The residue that stands out at this site is an arginine on a target helix: in the starting model, two acidic side chains of the binder pair with its charge while two aromatic ones lie against it. The target is an Rrf2 family transcriptional regulator from Planctomycetota, and the sequence here may be a single domain of it. The binder is a small designed protein of 63 residues.

Target sequence: MRISAKIHYACIAVLELAAKHDTGTPVQVRKIAHDNGIPSRFLVQILLQLKGAGLVRSVRGAGGGYRLGKAPAEISLAAVMAVIEGPEELASNAEGRSPAASVLMDVWRDLAQRERRALESITLVDLLAQLDARCEPIYDI

Starting binder: SEEDFLFLSEDDLSDPSLMEFEDLFEEFLEERGIRPASGLSREELERFYKIFDEFWDRFFAAQ

Structure prediction before any mutation:
Amino acid sequence: MRISAKIHYACIAVLELAAKHDTGTPVQVRKIAHDNGIPSRFLVQILLQLKGAGLVRSVRGAGGGYRLGKAPAEISLAAVMAVIEGPEELASNAEGRSPAASVLMDVWRDLAQRERRALESITLVDLLAQLDARCEPIYDI
Amino acid sequence: SEEDFLFLSEDDLSDPSLMEFEDLFEEFLEERGIRPASGLSREELERFYKIFDEFWDRFFAAQ
């Protein structure tokens, strides 16, 4: 499995929004971009895609920005990736594929399904728990 | 009008200008019947990306 820079940025963005979800505070695009080194052009494009899919929503006005459109428990990594990449497409270029090609396509299809199920099982709540564990007070020694 | 090197750094963009961009771009998409919803085909996504890039370049060049 490959994670594109755009998918990586999208997952960072929703995790930032998830971290602020319970506060009710919108998160500004510039803050997400600055804190994570994400070019504003990519981040705006990502947020508009996620907004169109209902995973985030915009808040207008001074102090506006973005919030999650669903609870963190309802958003999986698979959902975010599907919005950014679109539907999965296994190459099935040859009609009447040879026996060798058929065997390999079955293998690729099975691996893709395993990957999808794993990504469906990982929600933003799970990632927040890991983030909170890393952000426990450190002993500055 | 091109004033100085600020057009060379997209990361210096203000939140108000980004919000204005978002509103105008979404209105443009609605007028053309292009929906950034879930379930877009790969071709529709590629069209979205191309249109976004063209609109972005024009909007911020006019700033």

That arginine is Arg41 of the target, met by the binder's Asp53, Asp57, Phe52 and Trp56 on its second helix. The same target helix also offers Val44, Gln45, Leu48, Gln49 and Lys51. To one side lie Gln28, Val29 and Arg30; to another, a glycine-rich loop that includes Arg60 and Gly64. The binder's first helix and the loop before it cover these. All structures and outcomes below are computed, and nothing here about binding has been measured in an experiment.

Trial 1 makes E10D + S14T in the starting binder. Glu10, in the loop before the first helix, only grazes target Ser40 and Arg41, and Ser14, further along that loop, has no steady contact. The pair is predicted to be helpful, so Asp10 and Thr14 are carried forward in the new parent. Asp10 now forms a salt bridge with Arg30, its backbone hydrogen-bonds to the same residue, and its side chain bonds to Ser40 and lies against Pro39. Thr14 merely brushes Arg30. The shorter acid probably fits this spot better, though the two substitutions are not separated.

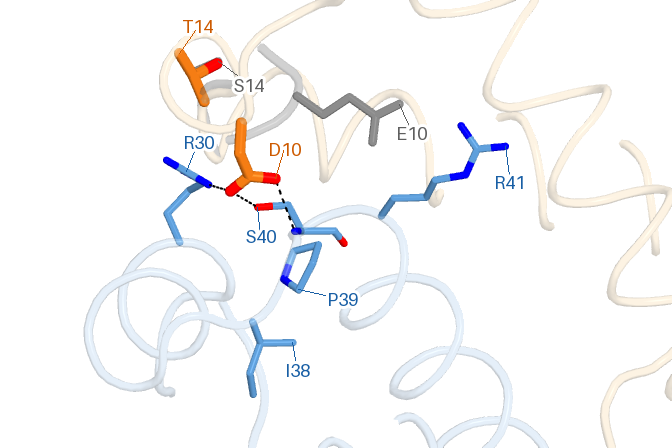
E10D + S14T beside target residues Arg30, Ile38, Pro39, Ser40 and Arg41, with the old side chains gray, the new ones orange and the target's residues blue. The close-ups each come from a single predicted structure, whose polar contacts are dashed; a bond that most other predictions lack is treated as absent in the text.

Trial 2 makes D10M + D57Y. Asp10 holds Arg30 and Ser40 as just described, and Asp57, late in the second helix, has a salt bridge with target Arg41. The variant scores far below the parent, which stays. Met10 finds no steady contact, and Tyr57 only skims Arg41. Neither new side chain carries a negative charge to answer an arginine, which is a likely reason.

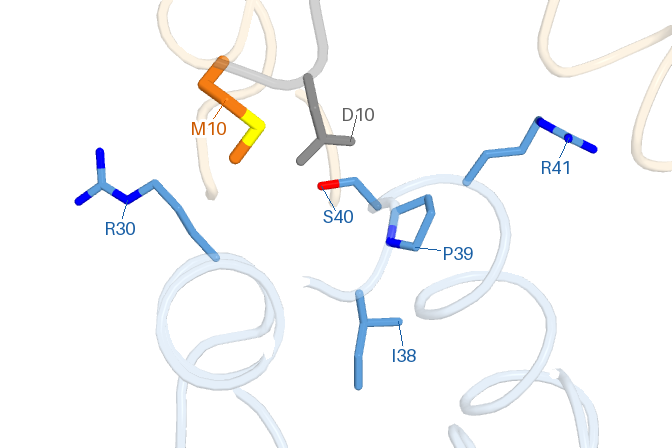
D10M beside target residues Arg30, Ile38, Pro39, Ser40 and Arg41.

Trial 3 makes D11N + T14A + F21L. Asp11 and Thr14, both in the first loop, touch Arg30 lightly; Phe21, on the first helix, packs against target Val44. By the score this triple is far inferior, and the parent is kept. Leu21 no longer reaches Val44, Asn11 has no steady contact, and Ala14 just brushes Gln28. Asp10 and Asp15 also lose hydrogen bonds to the target backbone, while Glu22 gains a salt bridge with Lys51. The smaller, non-aromatic Leu21 may leave Val44 poorly covered, but the other two changes could share the blame.

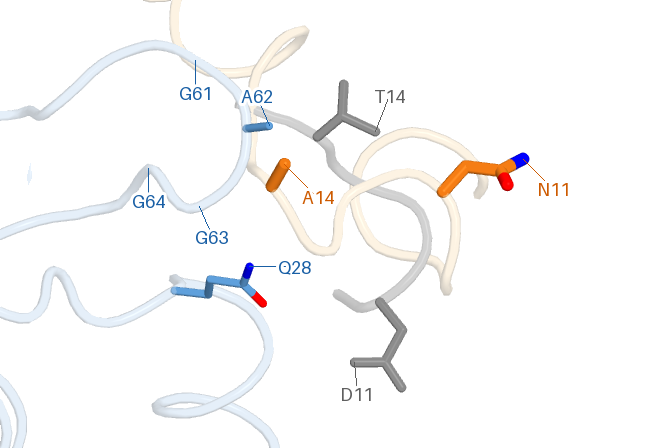
T14A + D11N beside target residues Gln28, Gly61, Ala62, Gly63 and Gly64, with the old binder laid onto the new pose.

Trial 4 makes L18Q + Y49H. Leu18, on the first helix, rests on target Val29, Arg30 and Val44. Tyr49, on the second, packs against Lys6, Gln45 and Gln49 and hydrogen-bonds to Lys6, Gln49 and the backbone of Ile84. The pair is predicted to be severely harmful, so the parent stands. Gln18 keeps only Val29; His49 keeps its bond to Lys6 and its packing on Gln45 but loses Gln49 and Ile84. A polar glutamine probably suits the greasy valines less well than leucine does, though the histidine may cost as much.

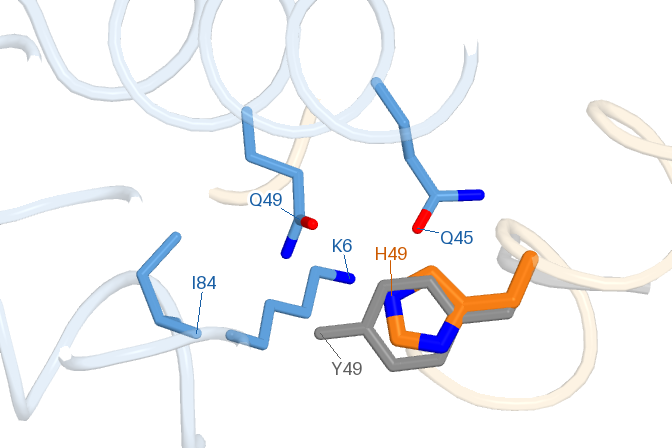
Y49H beside target residues Lys6, Gln45, Gln49 and Ile84.

Trial 5 makes M19I + D23G + A37I. On the first helix, Met19 packs against target Gly64 and Asp23 has a salt bridge with Arg60. Ala37, in the loop between the helices, lightly touches Gly52 and Ala53. The variant scores below the parent, which is retained. Ile19 just brushes Gly61, Gly23 has no steady contact, and Ile37 grazes Gly52 alone. Glycine has no side chain to pair with Arg60, which may explain part of the loss.

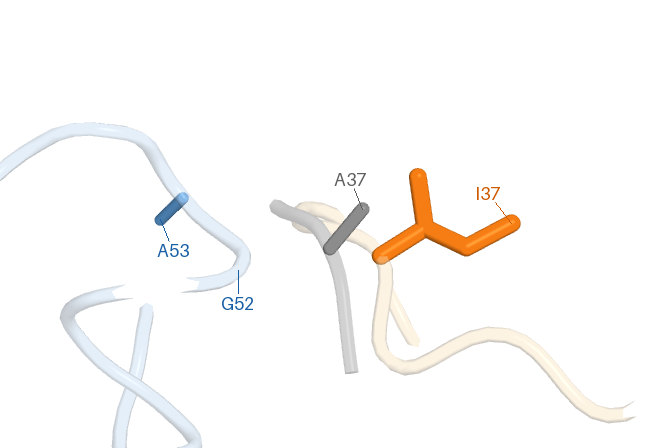
A37I beside target residues Gly52 and Ala53.

Trial 6 makes D10Q + S41Y. Asp10 again starts with its salt bridge to Arg30 and its bonds to Ser40, while Ser41, just before the second helix, only grazes target Pro87. The result is inferior by the score, and nothing is carried forward. Neither Gln10 nor Tyr41 makes steady contact, and nearby Leu18 loses Val44. Glutamine is neutral, so it cannot replace the salt bridge, a plausible cause.

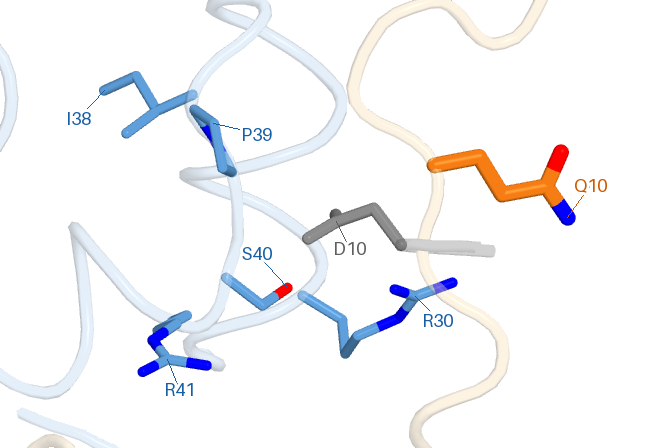
D10Q beside target residues Arg30, Ile38, Pro39, Ser40 and Arg41.

Trial 7 makes D10N + S38A + Y49N. Besides the Asp10 and Tyr49 contacts already described, this changes Ser38, a loop residue that skims target Ala53. The triple is predicted to be harmful, and the parent remains. Asn10 has no steady contact, and Asn49 hydrogen-bonds to Lys6 and Gln45 but packs against nothing, while Ala38 settles against Ala53. Asparagine is nearly the size of aspartate, so missing charge is the likelier problem at position 10, although the lost tyrosine ring may matter too.

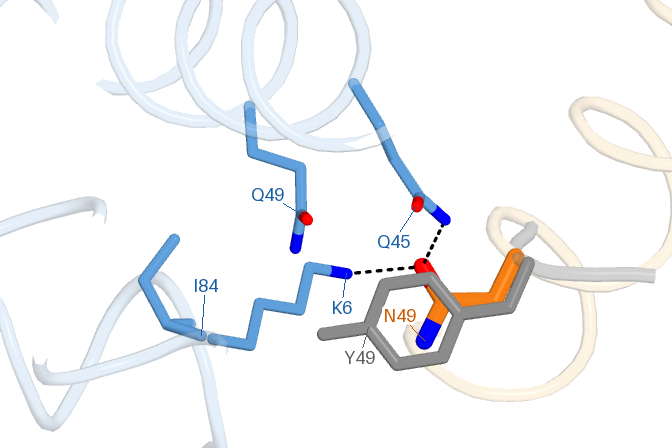
Y49N beside target residues Lys6, Gln45, Gln49 and Ile84.

Trial 8 makes L13I + E22A. Leu13, in the first loop, gives a backbone hydrogen bond to Arg30. Glu22, on the first helix, packs against target Val44, Leu48 and Tyr66 and hydrogen-bonds to Tyr66. The pair is predicted to be harmless, scoring about level with the parent, which is kept. Ile13 preserves the backbone bond, and Ala22 only skims its old neighbors. Met19 shifts from Gly64 to Gly65 and Tyr66, and Leu18 also reaches Ser40; these gains may offset the lost glutamate.

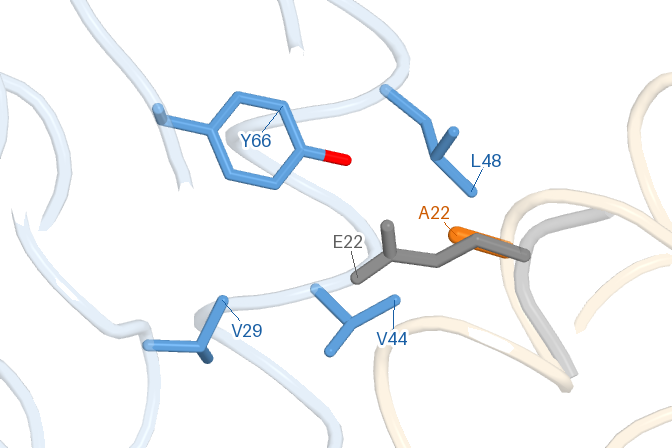
E22A beside target residues Val29, Val44, Leu48 and Tyr66.

Trial 9 makes P36L + L45R + W56F. Pro36, in the loop between the helices, lightly touches target Leu48, Gln49, Gly52 and Ala53. Leu45 packs against Glu85, and Trp56 against Arg41 and Val44, both from the second helix. This triple is superior by the score and becomes the parent, carrying Leu36, Arg45 and Phe56 forward. Leu36 now packs firmly on Leu48. Arg45 still lies along Glu85 and adds a hydrogen bond to its backbone, while Phe56 keeps Arg41 but gives up Val44. The gain may come from Arg45 being both long and polar, but the three substitutions are not tested apart.

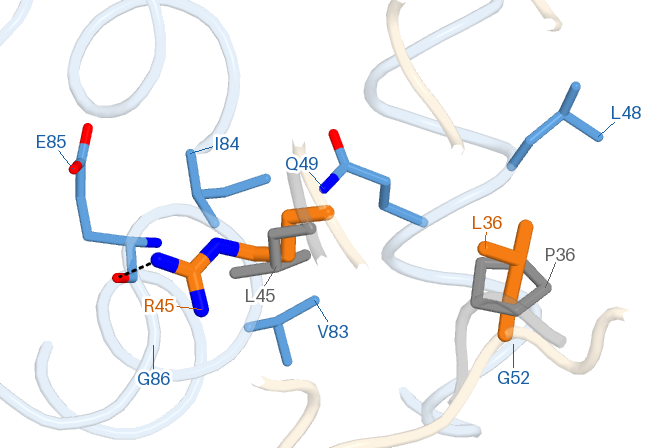
L45R + P36L beside target residues Leu48, Gln49, Gly52, Val83, Ile84, Glu85 and Gly86.

Trial 10 makes M19Y + D23E + F56Q. In the parent, Met19 sits on Gly64, Asp23 pairs with Arg60, and Phe56 packs against Arg41. The variant scores far below the parent, which stays. Its modelled placement is too uncertain to read any new contacts, so they cannot explain the drop. One possibility is that Gln56, lacking an aromatic ring, covers Arg41 poorly.

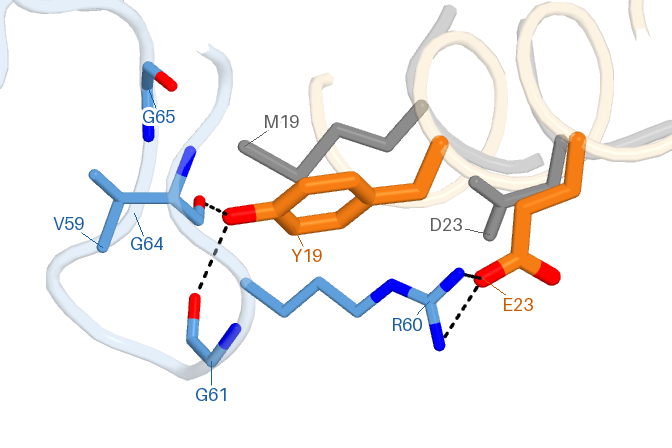
M19Y + D23E beside target residues Val59, Arg60, Gly61, Gly64 and Gly65.

Trial 11 makes D15N + A62V. Asp15, at the start of the first helix, packs against Gln28 and Arg30 and hydrogen-bonds to the backbones of Val29 and Arg30. The binder's Ala62, near its C-terminus, has no steady contact. The pair is predicted to be strongly harmful, and the parent is unchanged. Asn15 keeps Gln28 but leaves Val29 and Arg30, bonding instead to the backbones of the target's Ala62 and Gly64. That lost hold on Arg30 may matter, yet the contacts hardly account for so large a drop, and Val62 touches nothing steadily.

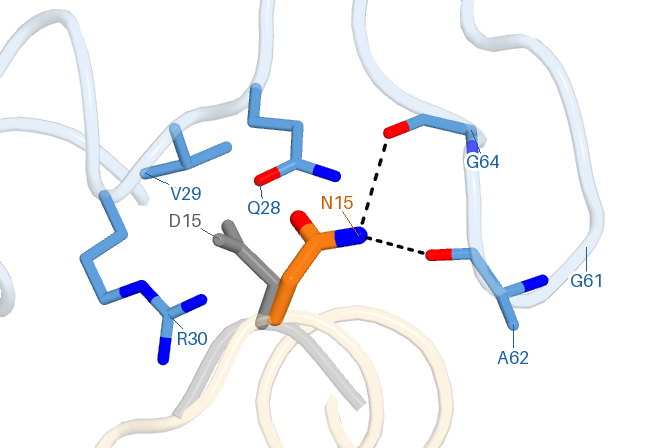
D15N beside target residues Gln28, Val29, Arg30, Gly61, Ala62 and Gly64.

Trial 12 makes L13I + D15N + E22A. The old residues supply the backbone bond to Arg30, the cluster of contacts around Gln28 to Arg30, and the packing and hydrogen bond at Tyr66. By the score, this variant is on a par with the parent, which is kept. Here Asn15 retains every Asp15 contact and adds a hydrogen bond to the backbone of Gly64. Ile13 keeps its backbone bond, and Ala22 again just skims the surface. An amide can still hydrogen-bond, so asparagine seems acceptable when it stays in place.

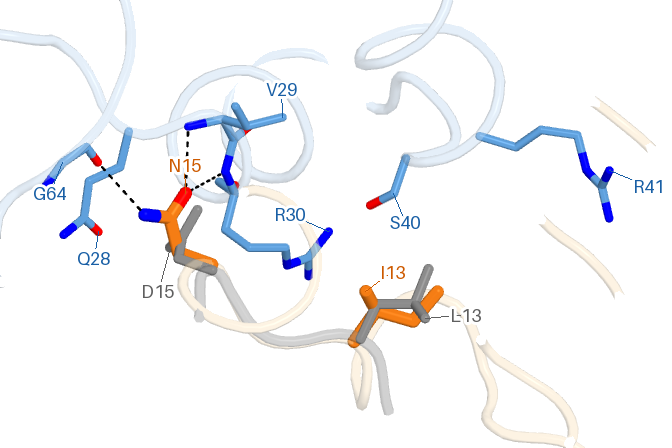
D15N + L13I beside target residues Gln28, Val29, Arg30, Ser40, Arg41 and Gly64.

Trial 13 makes D15S + D23E + F48R. Asp15 holds Gln28 to Arg30, Asp23 pairs with Arg60, and Phe48, on the second helix, packs against target Gln45 and Gln49. The triple is far inferior by the score, and the parent holds. No dependable placement emerges from the model, so the new contacts explain nothing. Arg48 does put a charge where a ring had packed, which may contribute.

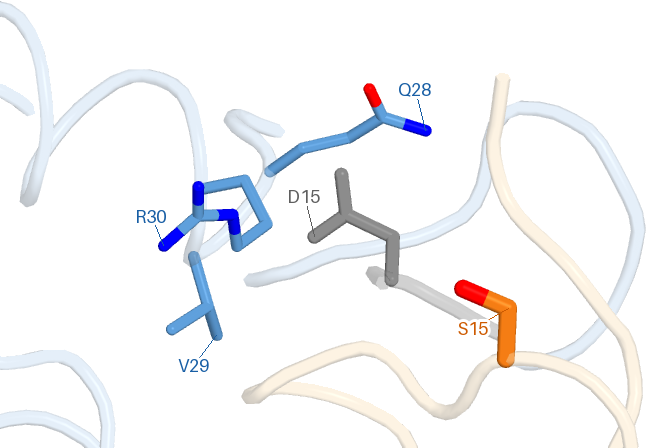
D15S beside target residues Gln28, Val29 and Arg30, with the variant laid onto the earlier design's pose.

Trial 14 makes L13I + D57N. Leu13 offers its backbone to Arg30, and Asp57 has its salt bridge with Arg41. The change is predicted to be harmless, neither better nor worse than the parent, which stays. Ile13 keeps the backbone bond and also packs against Ser40; Asn57 hydrogen-bonds to Arg41. Asp53 can still supply a negative charge there, perhaps why the loss of one is tolerated.

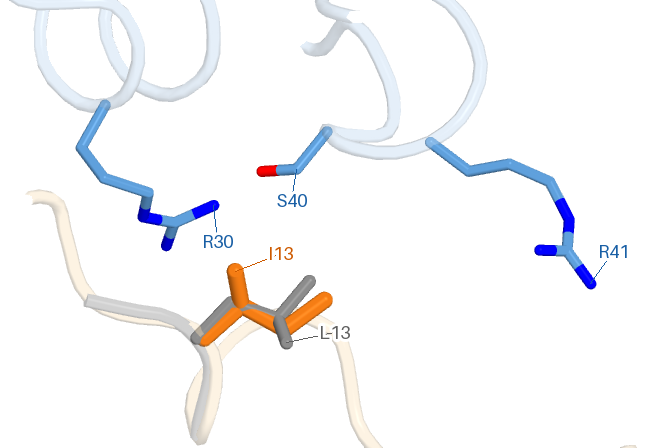
L13I beside target residues Arg30, Ser40 and Arg41.

Trial 15 makes A37G + D57N. Ala37 lightly touches Gly52 and Ala53, and Asp57 pairs with Arg41. The score barely separates this variant from the parent, so the parent is retained. Gly37 makes the same light contacts, and Asn57 again hydrogen-bonds to Arg41. Removing one small methyl group probably costs little here.

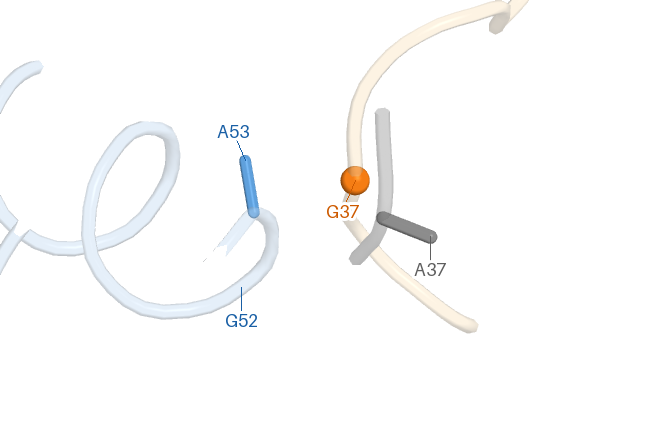
A37G beside target residues Gly52 and Ala53.

Trial 16 makes D15N + E22A + A37G, touching the Gln28 to Arg30 cluster, the Tyr66 contact and the light contact with Gly52 and Ala53. It too is predicted to be harmless, and the parent stays. Asn15 keeps all the old contacts and adds the Gly64 backbone; Gly37 is unchanged in its touch. Ala22 loses its firm hold, but Leu18 gains Ser40 and Met19 gains Gly65 and Tyr66, which may compensate.

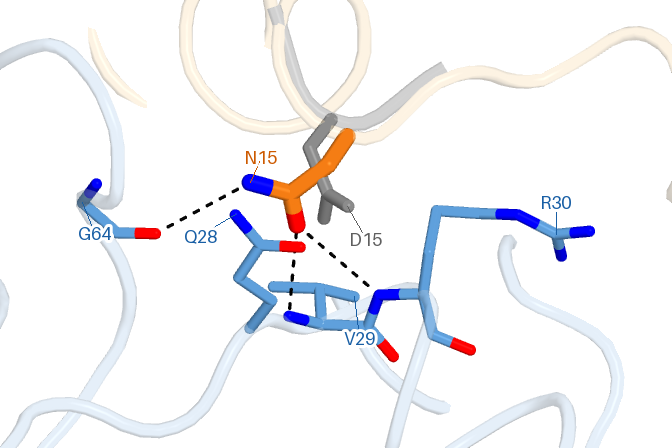
D15N beside target residues Gln28, Val29, Arg30 and Gly64.

Trial 17 makes D15N + D53N. Asp15 has the contacts described above, and Asp53, mid-way along the second helix, forms a salt bridge with Arg41. The pair scores below the parent, which is kept. Asn53 hydrogen-bonds to Arg41, but Asn15 holds only Gln28, and Asp10 loses its salt bridge and backbone bond to Arg30. The weaker grip on Arg30 fits the result, though the change at Asp53 may contribute.

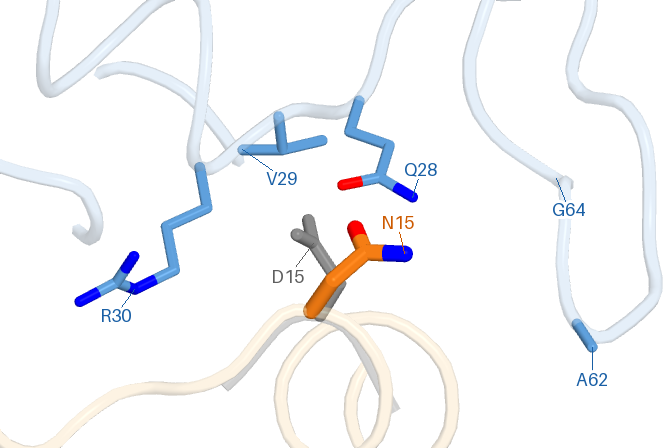
D15N beside target residues Gln28, Val29, Arg30, Ala62 and Gly64.

The best design overall is therefore the parent set in trial 9, which carries E10D + S14T + P36L + L45R + W56F and scores above the starting binder.

Final binder: SEEDFLFLSDDDLTDPSLMEFEDLFEEFLEERGIRLASGLSREERERFYKIFDEFFDRFFAAQ

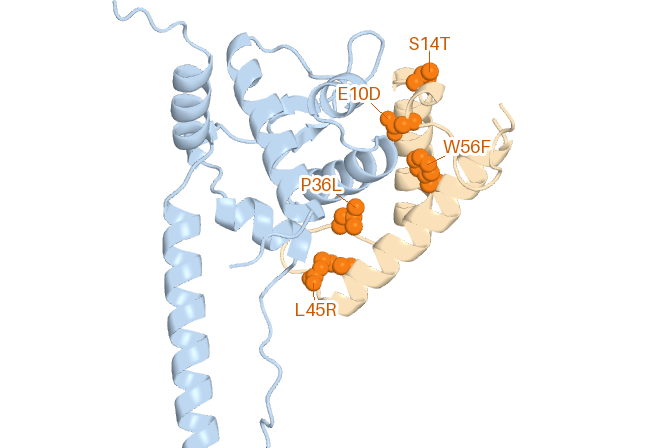
The whole final complex, with the target pale blue, the binder pale orange and the side chains that differ from the start shown as orange spheres.

What the predictions favor at this target is, first, a short acid at binder position 10, facing Arg30 and Ser40. Glutamate, methionine, glutamine and asparagine all score lower there, though always alongside other changes. Position 15 should keep its hold on Arg30: asparagine is harmless in the two trials where it does so and harmful in the two where it does not.

Against Arg41, an aromatic at position 56 and acids at 53 and 57 look sensible. Asparagine is tolerated at 57, tyrosine came with a large loss, and the one test of position 53 is confounded. Along the target helix, the favored side chains are greasy or aromatic: leucine at 18 and 36, phenylalanine at 21 and 48, and tyrosine at 49, which also hydrogen-bonds. Arginine at 45 suits the edge by Glu85. Aspartate at 23 is the best choice seen for Arg60, and methionine at 19 for the glycine loop, but neither was tested alone.

Positions 13, 22 and 37 are more forgiving: isoleucine, alanine and glycine respectively appear harmless there. The things to avoid are neutral replacements at position 10, loss of the ring at 49, polar side chains in place of greasy ones at 18, and changes that loosen the grip on Arg30.